Minibinder variants against a DUF4176 domain-containing protein

The target is a DUF4176 domain-containing protein.

Target sequence: MNNKKLLPLGSIIYLQEGTQKLMIVGRGVIFDDEETGEQVFADYMGVLYPLGLQTESTIFFQHENIDKVVFEGYSDEEEDRFLEIYNTWTKTLTVPRKVIK

Starting minibinder: SNEIRSEGISIEFLGVDRLSENEDDLLVAVRLRLSSETRSVEIPAFYAVSKDGTPEFLSANFGLTEEAREFVERRIRRALAQ

Folding the sequences together gives this model.
Amino acid sequence: MNNKKLLPLGSIIYLQEGTQKLMIVGRGVIFDDEETGEQVFADYMGVLYPLGLQTESTIFFQHENIDKVVFEGYSDEEEDRFLEIYNTWTKTLTVPRKVIK
Amino acid sequence: SNEIRSEGISIEFLGVDRLSENEDDLLVAVRLRLSSETRSVEIPAFYAVSKDGTPEFLSANFGLTEEAREFVERRIRRALAQ
Repeated sequence: MNNKKLLPLGSIIYLQEGTQKLMIVGRGVIFDDEETGEQVFADYMGVLYPLGLQTESTIFFQHENIDKVVFEGYSDEEEDRFLEIYNTWTKTLTVPRKVIK
Repeated sequence: SNEIRSEGISIEFLGVDRLSENEDDLLVAVRLRLSSETRSVEIPAFYAVSKDGTPEFLSANFGLTEEAREFVERRIRRALAQ
């Protein structure tokens, strides 16, 4: 899929193998991969909808893991500015993308 | 280590990466680490820094509290001021 556009914060989605809605609460996160111990990158950090933020309940995923967008979050000129800067910033990253099945 | 804590989350200032510069401003990504007791993520915040060293918040991957913004701005000034 080559139609990638980073979704706004507050978007609600289903993952390809998920039955529970997730709300996007973070974007462009670097974290330690539990399987390899190395730093990796994910497009999104999500929480279970409607539960919200729970200790240890955040889920990292890539745009290509999304099956359905239930609600696209709010977007205005501030989101447009963020995306421009974000795209410049991602070109400076040296960490690999997390492989998510 | 430059760290601030709020509501069980610590925010650590890791440094500043220069993204681009024009006649008026230096665009930077500020590297921040957010940590709970068992989990840690690094996320950026984006600032424009004027020639006099004044940082202006542009955008972040997440919302920052006013306290966290003030902390970060002080650290940007220290990191870039000489």

Nothing here is measured: the structures and all changes in binding are a model's predictions.

The first variant puts glutamine in place of the binder's Glu42, and predicted binding is unchanged from the starting design, which stays the parent. Either residue lies against target Ile30 and forms a backbone-to-backbone hydrogen bond with it. That bond does not use the side chain, so the negative charge appears dispensable.

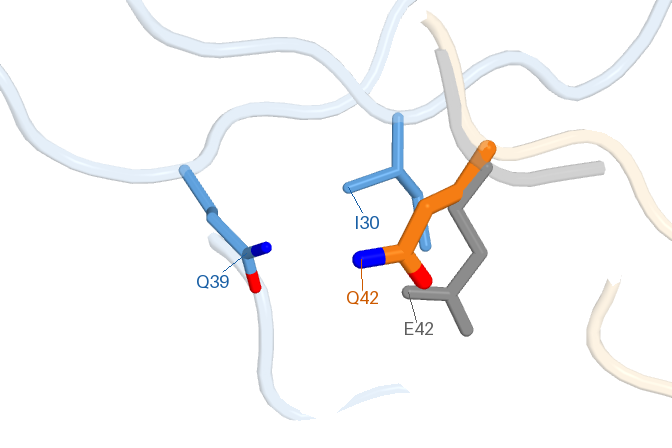
Glutamine in place of Glu42, with the old side chain in gray, the new one in orange and target Ile30 and Gln39 in blue. These views use one predicted model apiece and draw its polar contacts as dashes; the text goes by what most predictions agree on, which may be fewer bonds.

Aspartate in place of Ser59 also leaves predicted binding about the same. This binder strand position touches Phe82, in a target helix, both before and after the mutation. Elsewhere, binder Thr38 stops resting against target Glu56, at no evident cost.

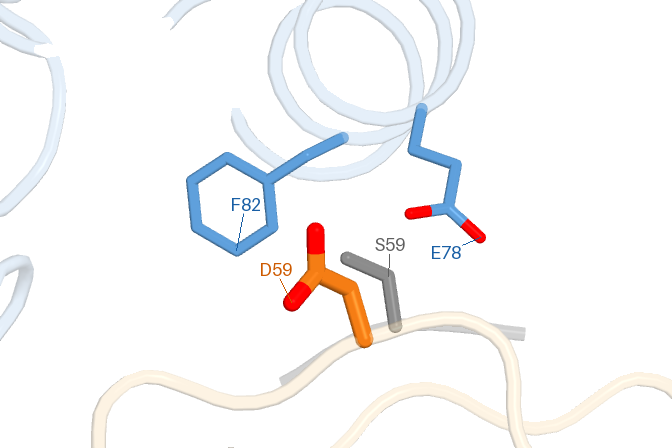
Aspartate in place of Ser59, with target Glu78 and Phe82.

With tyrosine in place of Pro44, the binder is predicted to bind more weakly. In the parent, the compact proline ring sits against Trp89 of the target helix. The variant cannot be placed reliably on the target, so its contacts are unknown, but a tyrosine may be too large for this spot.

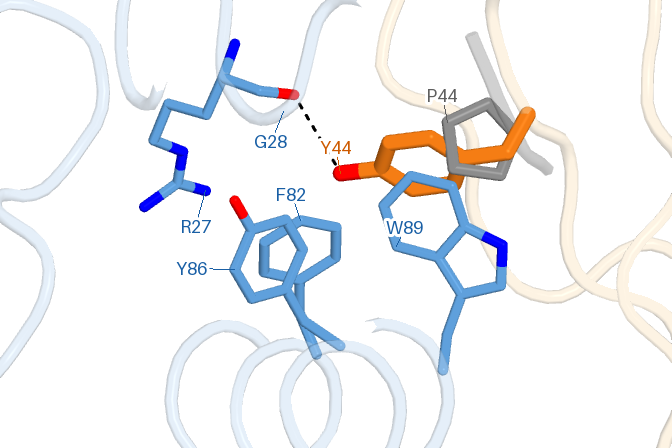
Tyrosine in place of Pro44, with target Arg27, Gly28, Phe82, Tyr86 and Trp89.

Aspartate in place of Leu19 greatly reduces predicted binding. The leucine reaches target Trp89 from another binder strand, and the model finds no dependable arrangement for the mutated complex. A short, charged side chain is probably a poor substitute for hydrocarbon beside that aromatic ring.

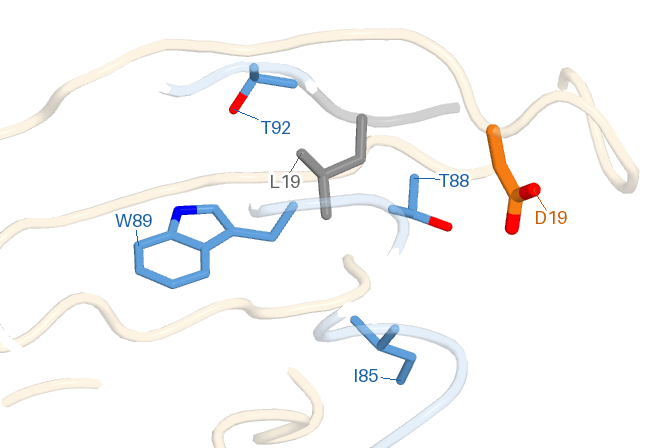
Aspartate in place of Leu19, overlaid on the parent's pose, with target Ile85, Thr88, Trp89 and Thr92.

A variant with lysine in place of Phe46 is predicted to bind far more weakly. The parent's phenylalanine nestles among Phe82, Ile85, Tyr86 and Trp89 on the target helix, whereas the variant's position on the target is uncertain. This hydrophobic patch would likely offer little to offset the cost of burying a charge.

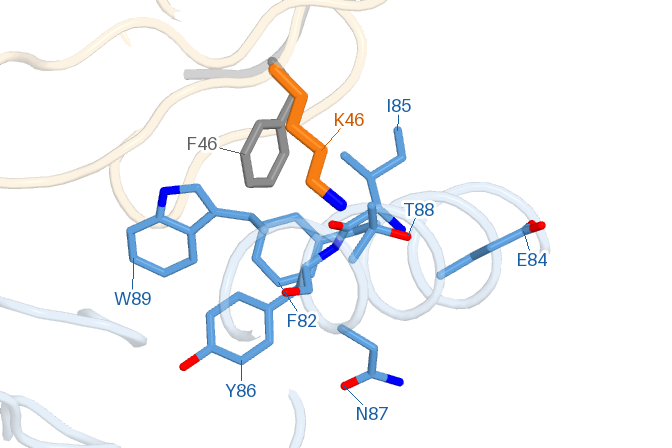
Lysine in place of Phe46, overlaid on the parent's pose, with target residues including Phe82, Ile85, Tyr86 and Trp89.

Predicted binding is essentially unchanged with arginine in place of Thr38. The threonine, in a binder loop, touches and hydrogen bonds to Glu56 in a target loop. Arginine forms a salt bridge with that residue instead, while binder Arg39 loses its hydrogen bond to the backbone of target Thr58. The changes may cancel, or these polar contacts may simply be worth little.

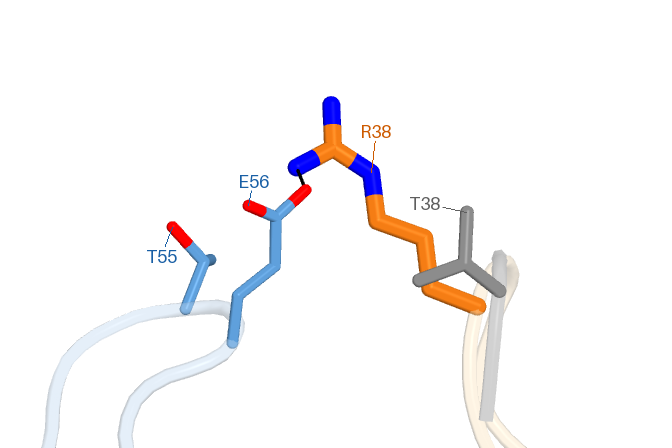
Arginine in place of Thr38, with target Thr55 and Glu56.

Asparagine in place of Ser59 makes no appreciable difference to predicted binding. Like serine and aspartate, it stays in contact with target Phe82. This parent seems to accept small polar side chains here without preferring any.

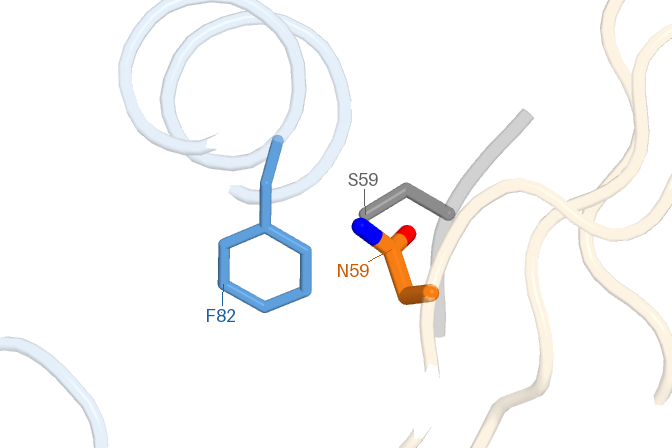
Asparagine in place of Ser59, with target Phe82.

Phenylalanine in place of Glu42 reduces predicted binding. The backbone hydrogen bond and the packing with target Ile30 both survive, and binder Val41 gains a contact with target Val29. The contacts therefore do not explain the loss.

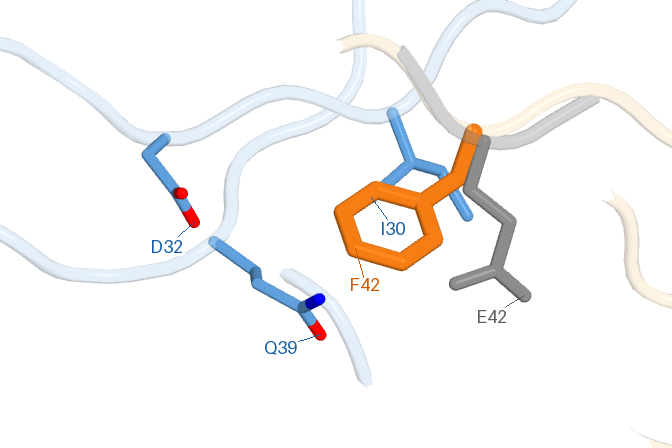
Phenylalanine in place of Glu42, with target Ile30, Asp32 and Gln39.

With histidine in place of Thr38, predicted binding holds level. Histidine gives up threonine's interactions with target Glu56 and finds no lasting partner, and binder Asn61 also slips off target Phe82. Since a hydrogen bond, a salt bridge and no contact all fare alike, position 38 probably contributes little.

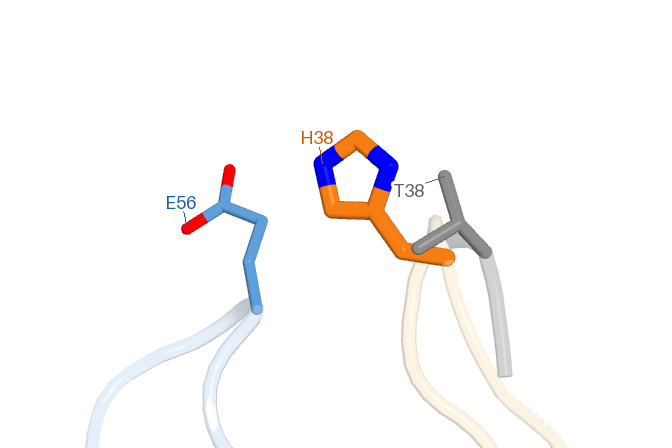
Histidine in place of Thr38, with target Glu56.

Tryptophan in place of Phe46 gives a variant predicted to bind more weakly. The larger ring still meets target Phe82, Ile85 and Trp89, but not Tyr86. Binder Val41 takes over from Ile43 against target Val29, and binder Asn61 loses target Phe82. These shifts suggest that the site selects for size and shape as well as aromatic character.

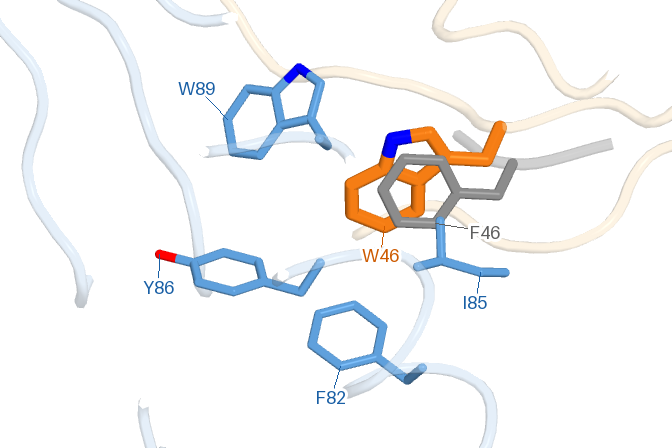
Tryptophan in place of Phe46, with target Phe82, Ile85, Tyr86 and Trp89.

With leucine in place of Arg39, the binder is predicted to bind far more tightly, and this variant becomes the parent. Arginine lies against target Phe60 and hydrogen bonds to both the backbone and side chain of target Thr58; leucine instead packs against Met45 in a target strand. Binder Asn61 gains a hydrogen bond to target Arg27, while binder Thr38 lets go of target Glu56. A likely reason for the gain is that the nonpolar surface around Met45 suits leucine better than a charged group that must shed water to bind.

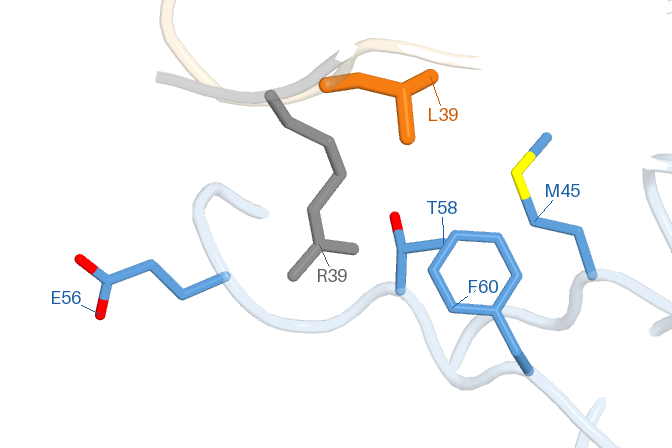
Leucine in place of Arg39, with target Met45, Glu56, Thr58 and Phe60.

On the Leu39 parent, lysine in place of Ser59 reduces predicted binding. Lysine keeps the contact with target Phe82 and adds a salt bridge to target Glu78, but the hydrogen bond from binder Asn61 to target Arg27 disappears. The new charge pair apparently does not repay the disturbance nearby.

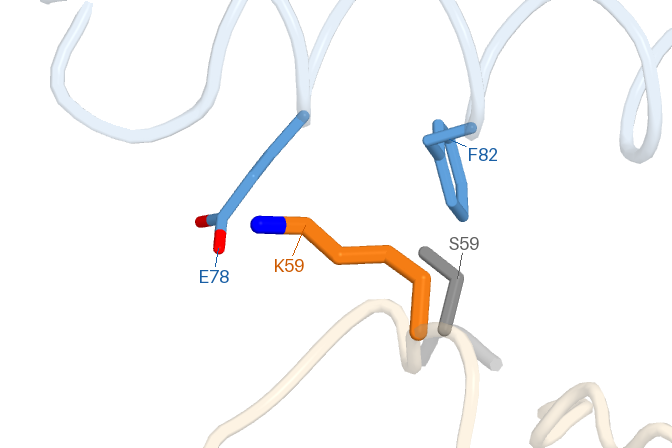
Lysine in place of Ser59, with target Glu78 and Phe82.

Predicted binding also falls with aspartate in place of Ile43. In this parent the isoleucine only grazes target Arg27, Gly28 and Val29, and aspartate does the same, so the contacts give no clear cause. Aspartate is a poor strand former and may unsettle the binder strand that holds much of the interface.

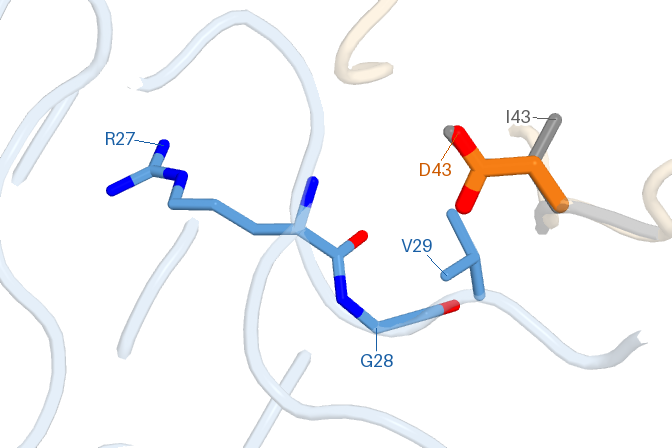
Aspartate in place of Ile43, with target Arg27, Gly28 and Val29.

The variant carrying alanine in place of Val41 is predicted to bind more weakly. Valine touches Val29 and Phe60 on the target's strands, while alanine reaches only Phe60. Binder Leu58 also loses its contact with target Ile85. The smaller side chain probably leaves hydrophobic space unfilled.

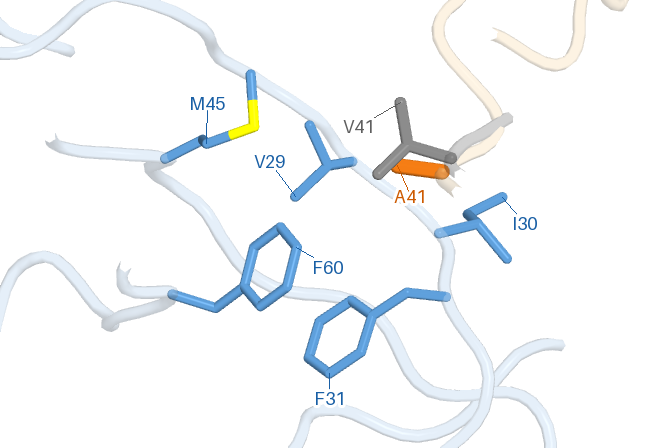
Alanine in place of Val41, with target Val29, Ile30, Phe31, Met45 and Phe60.

Asparagine in place of Ser59, now on the Leu39 parent, reduces predicted binding. The contact with target Phe82 persists, but binder Leu58 comes away from target Ile85. The same mutation is neutral in the starting design, which suggests that the interface with Leu39 has less room to adjust here.

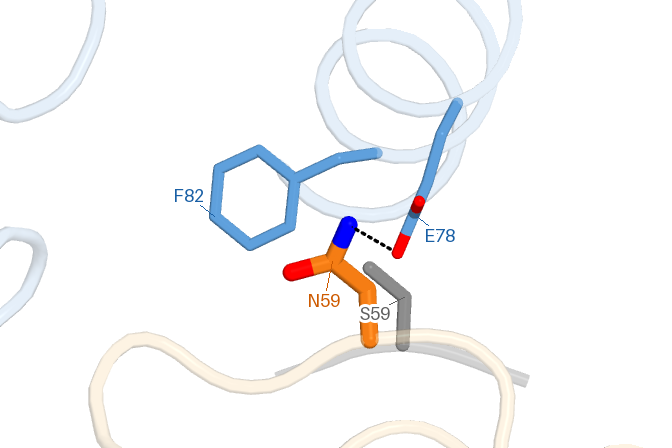
Asparagine in place of Ser59, with target Glu78 and Phe82.

Isoleucine in place of Asn61 sharply reduces predicted binding. From a binder loop, the asparagine touches target Leu9, Arg27 and Phe82 and hydrogen bonds to Arg27. Isoleucine remains against Arg27 and Phe82 but loses both Leu9 and the hydrogen bond. The site seems to need the shape and polarity of the amide, which a branched hydrocarbon cannot supply.

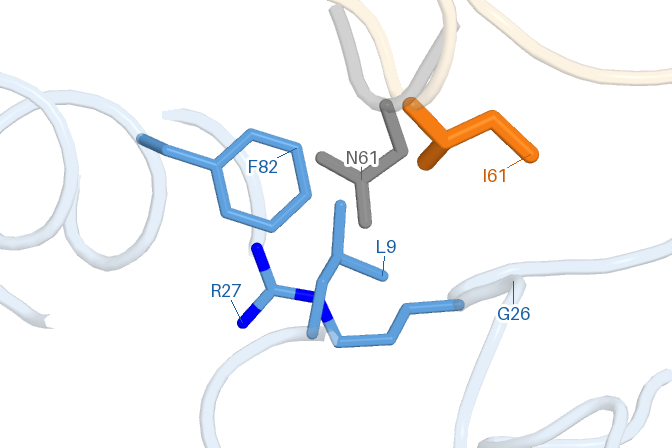
Isoleucine in place of Asn61, with target Leu9, Gly26, Arg27 and Phe82.

Isoleucine in place of Val41 improves predicted binding, and the mutation joins Leu39 in the parent. Isoleucine keeps valine's contacts with target Val29 and Phe60 and extends to target Met45. The trend from alanine through valine to isoleucine suggests that filling this hydrophobic space pays off, and isoleucine does so while keeping the beta branching that suits a strand.

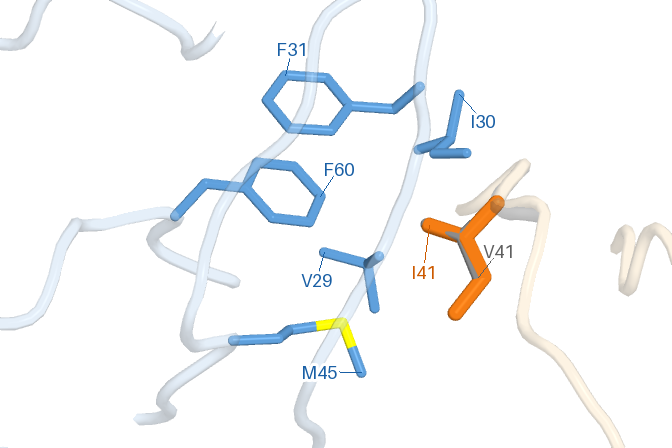
Isoleucine in place of Val41, with target Val29, Ile30, Phe31, Met45 and Phe60.

With tryptophan in place of Leu58, the variant is predicted to bind more weakly than the new parent. Tryptophan retains leucine's contact with target Ile85 and adds target Arg81. Binder Leu19 also gains target Ile85, while binder Asn61 trades packing against target Leu9 for Arg27. The added contacts do not account for the loss, though the bulky ring may nudge its neighbors out of their preferred fit.

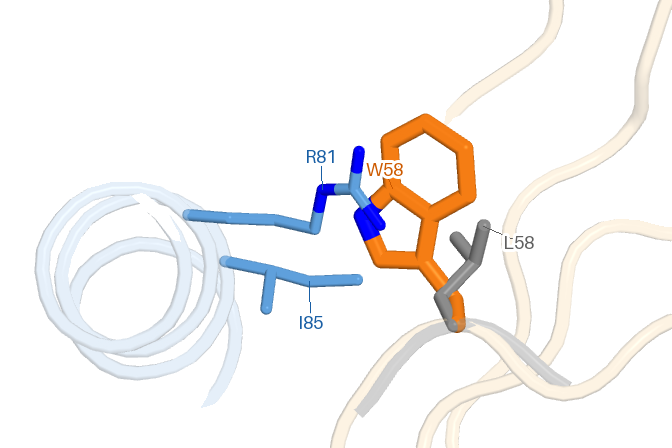
Tryptophan in place of Leu58, with target Arg81 and Ile85.

The best design overall carries leucine in place of Arg39 and isoleucine in place of Val41, and is predicted to bind far more tightly than the starting design. The model is confident in its interface.

Final sequence: SNEIRSEGISIEFLGVDRLSENEDDLLVAVRLRLSSETLSIEIPAFYAVSKDGTPEFLSANFGLTEEAREFVERRIRRALAQ

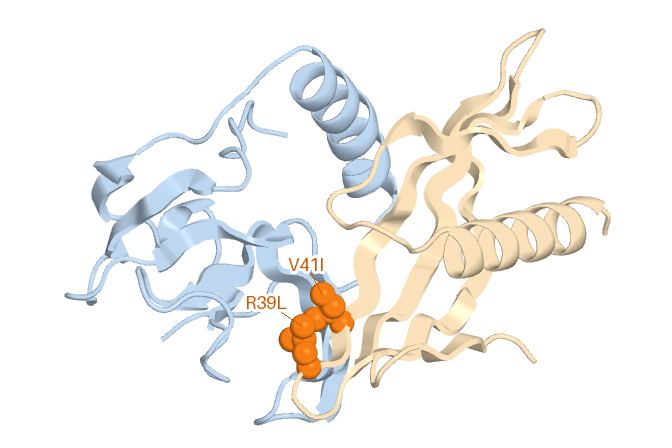
The whole final complex, with the target in pale blue, the binder in pale orange and the mutated side chains, Leu39 and Ile41, as orange spheres.

Against this target, the predictions favor a binder that covers two hydrophobic areas with closely fitting side chains. On the target's strands, Val29, Met45 and Phe60 are best served by aliphatic residues, leucine at binder position 39 and isoleucine at 41, with binder Ile43 alongside Val29. On the target helix, binder Phe46 sits among Phe82, Ile85, Tyr86 and Trp89. Binder Leu19, Ala29 and Pro44 further cover target Trp89, and binder Leu27 and Leu58 cover target Ile85, although positions 27 and 29 are untested.

The favored polar features are the backbone hydrogen bond from binder position 42 to target Ile30, with glutamate or glutamine serving about equally, and binder Asn61 bonded to target Arg27. Serine is preferred at binder position 59 once Leu39 is present, while position 38 appears permissive. The predictions argue against charge at binder positions 19, 39, 43 and 46, a smaller residue at 41, isoleucine at 61, and larger aromatic rings at 42, 44, 46 and 58. New salt bridges to target Glu56 or Glu78 bring no predicted gain.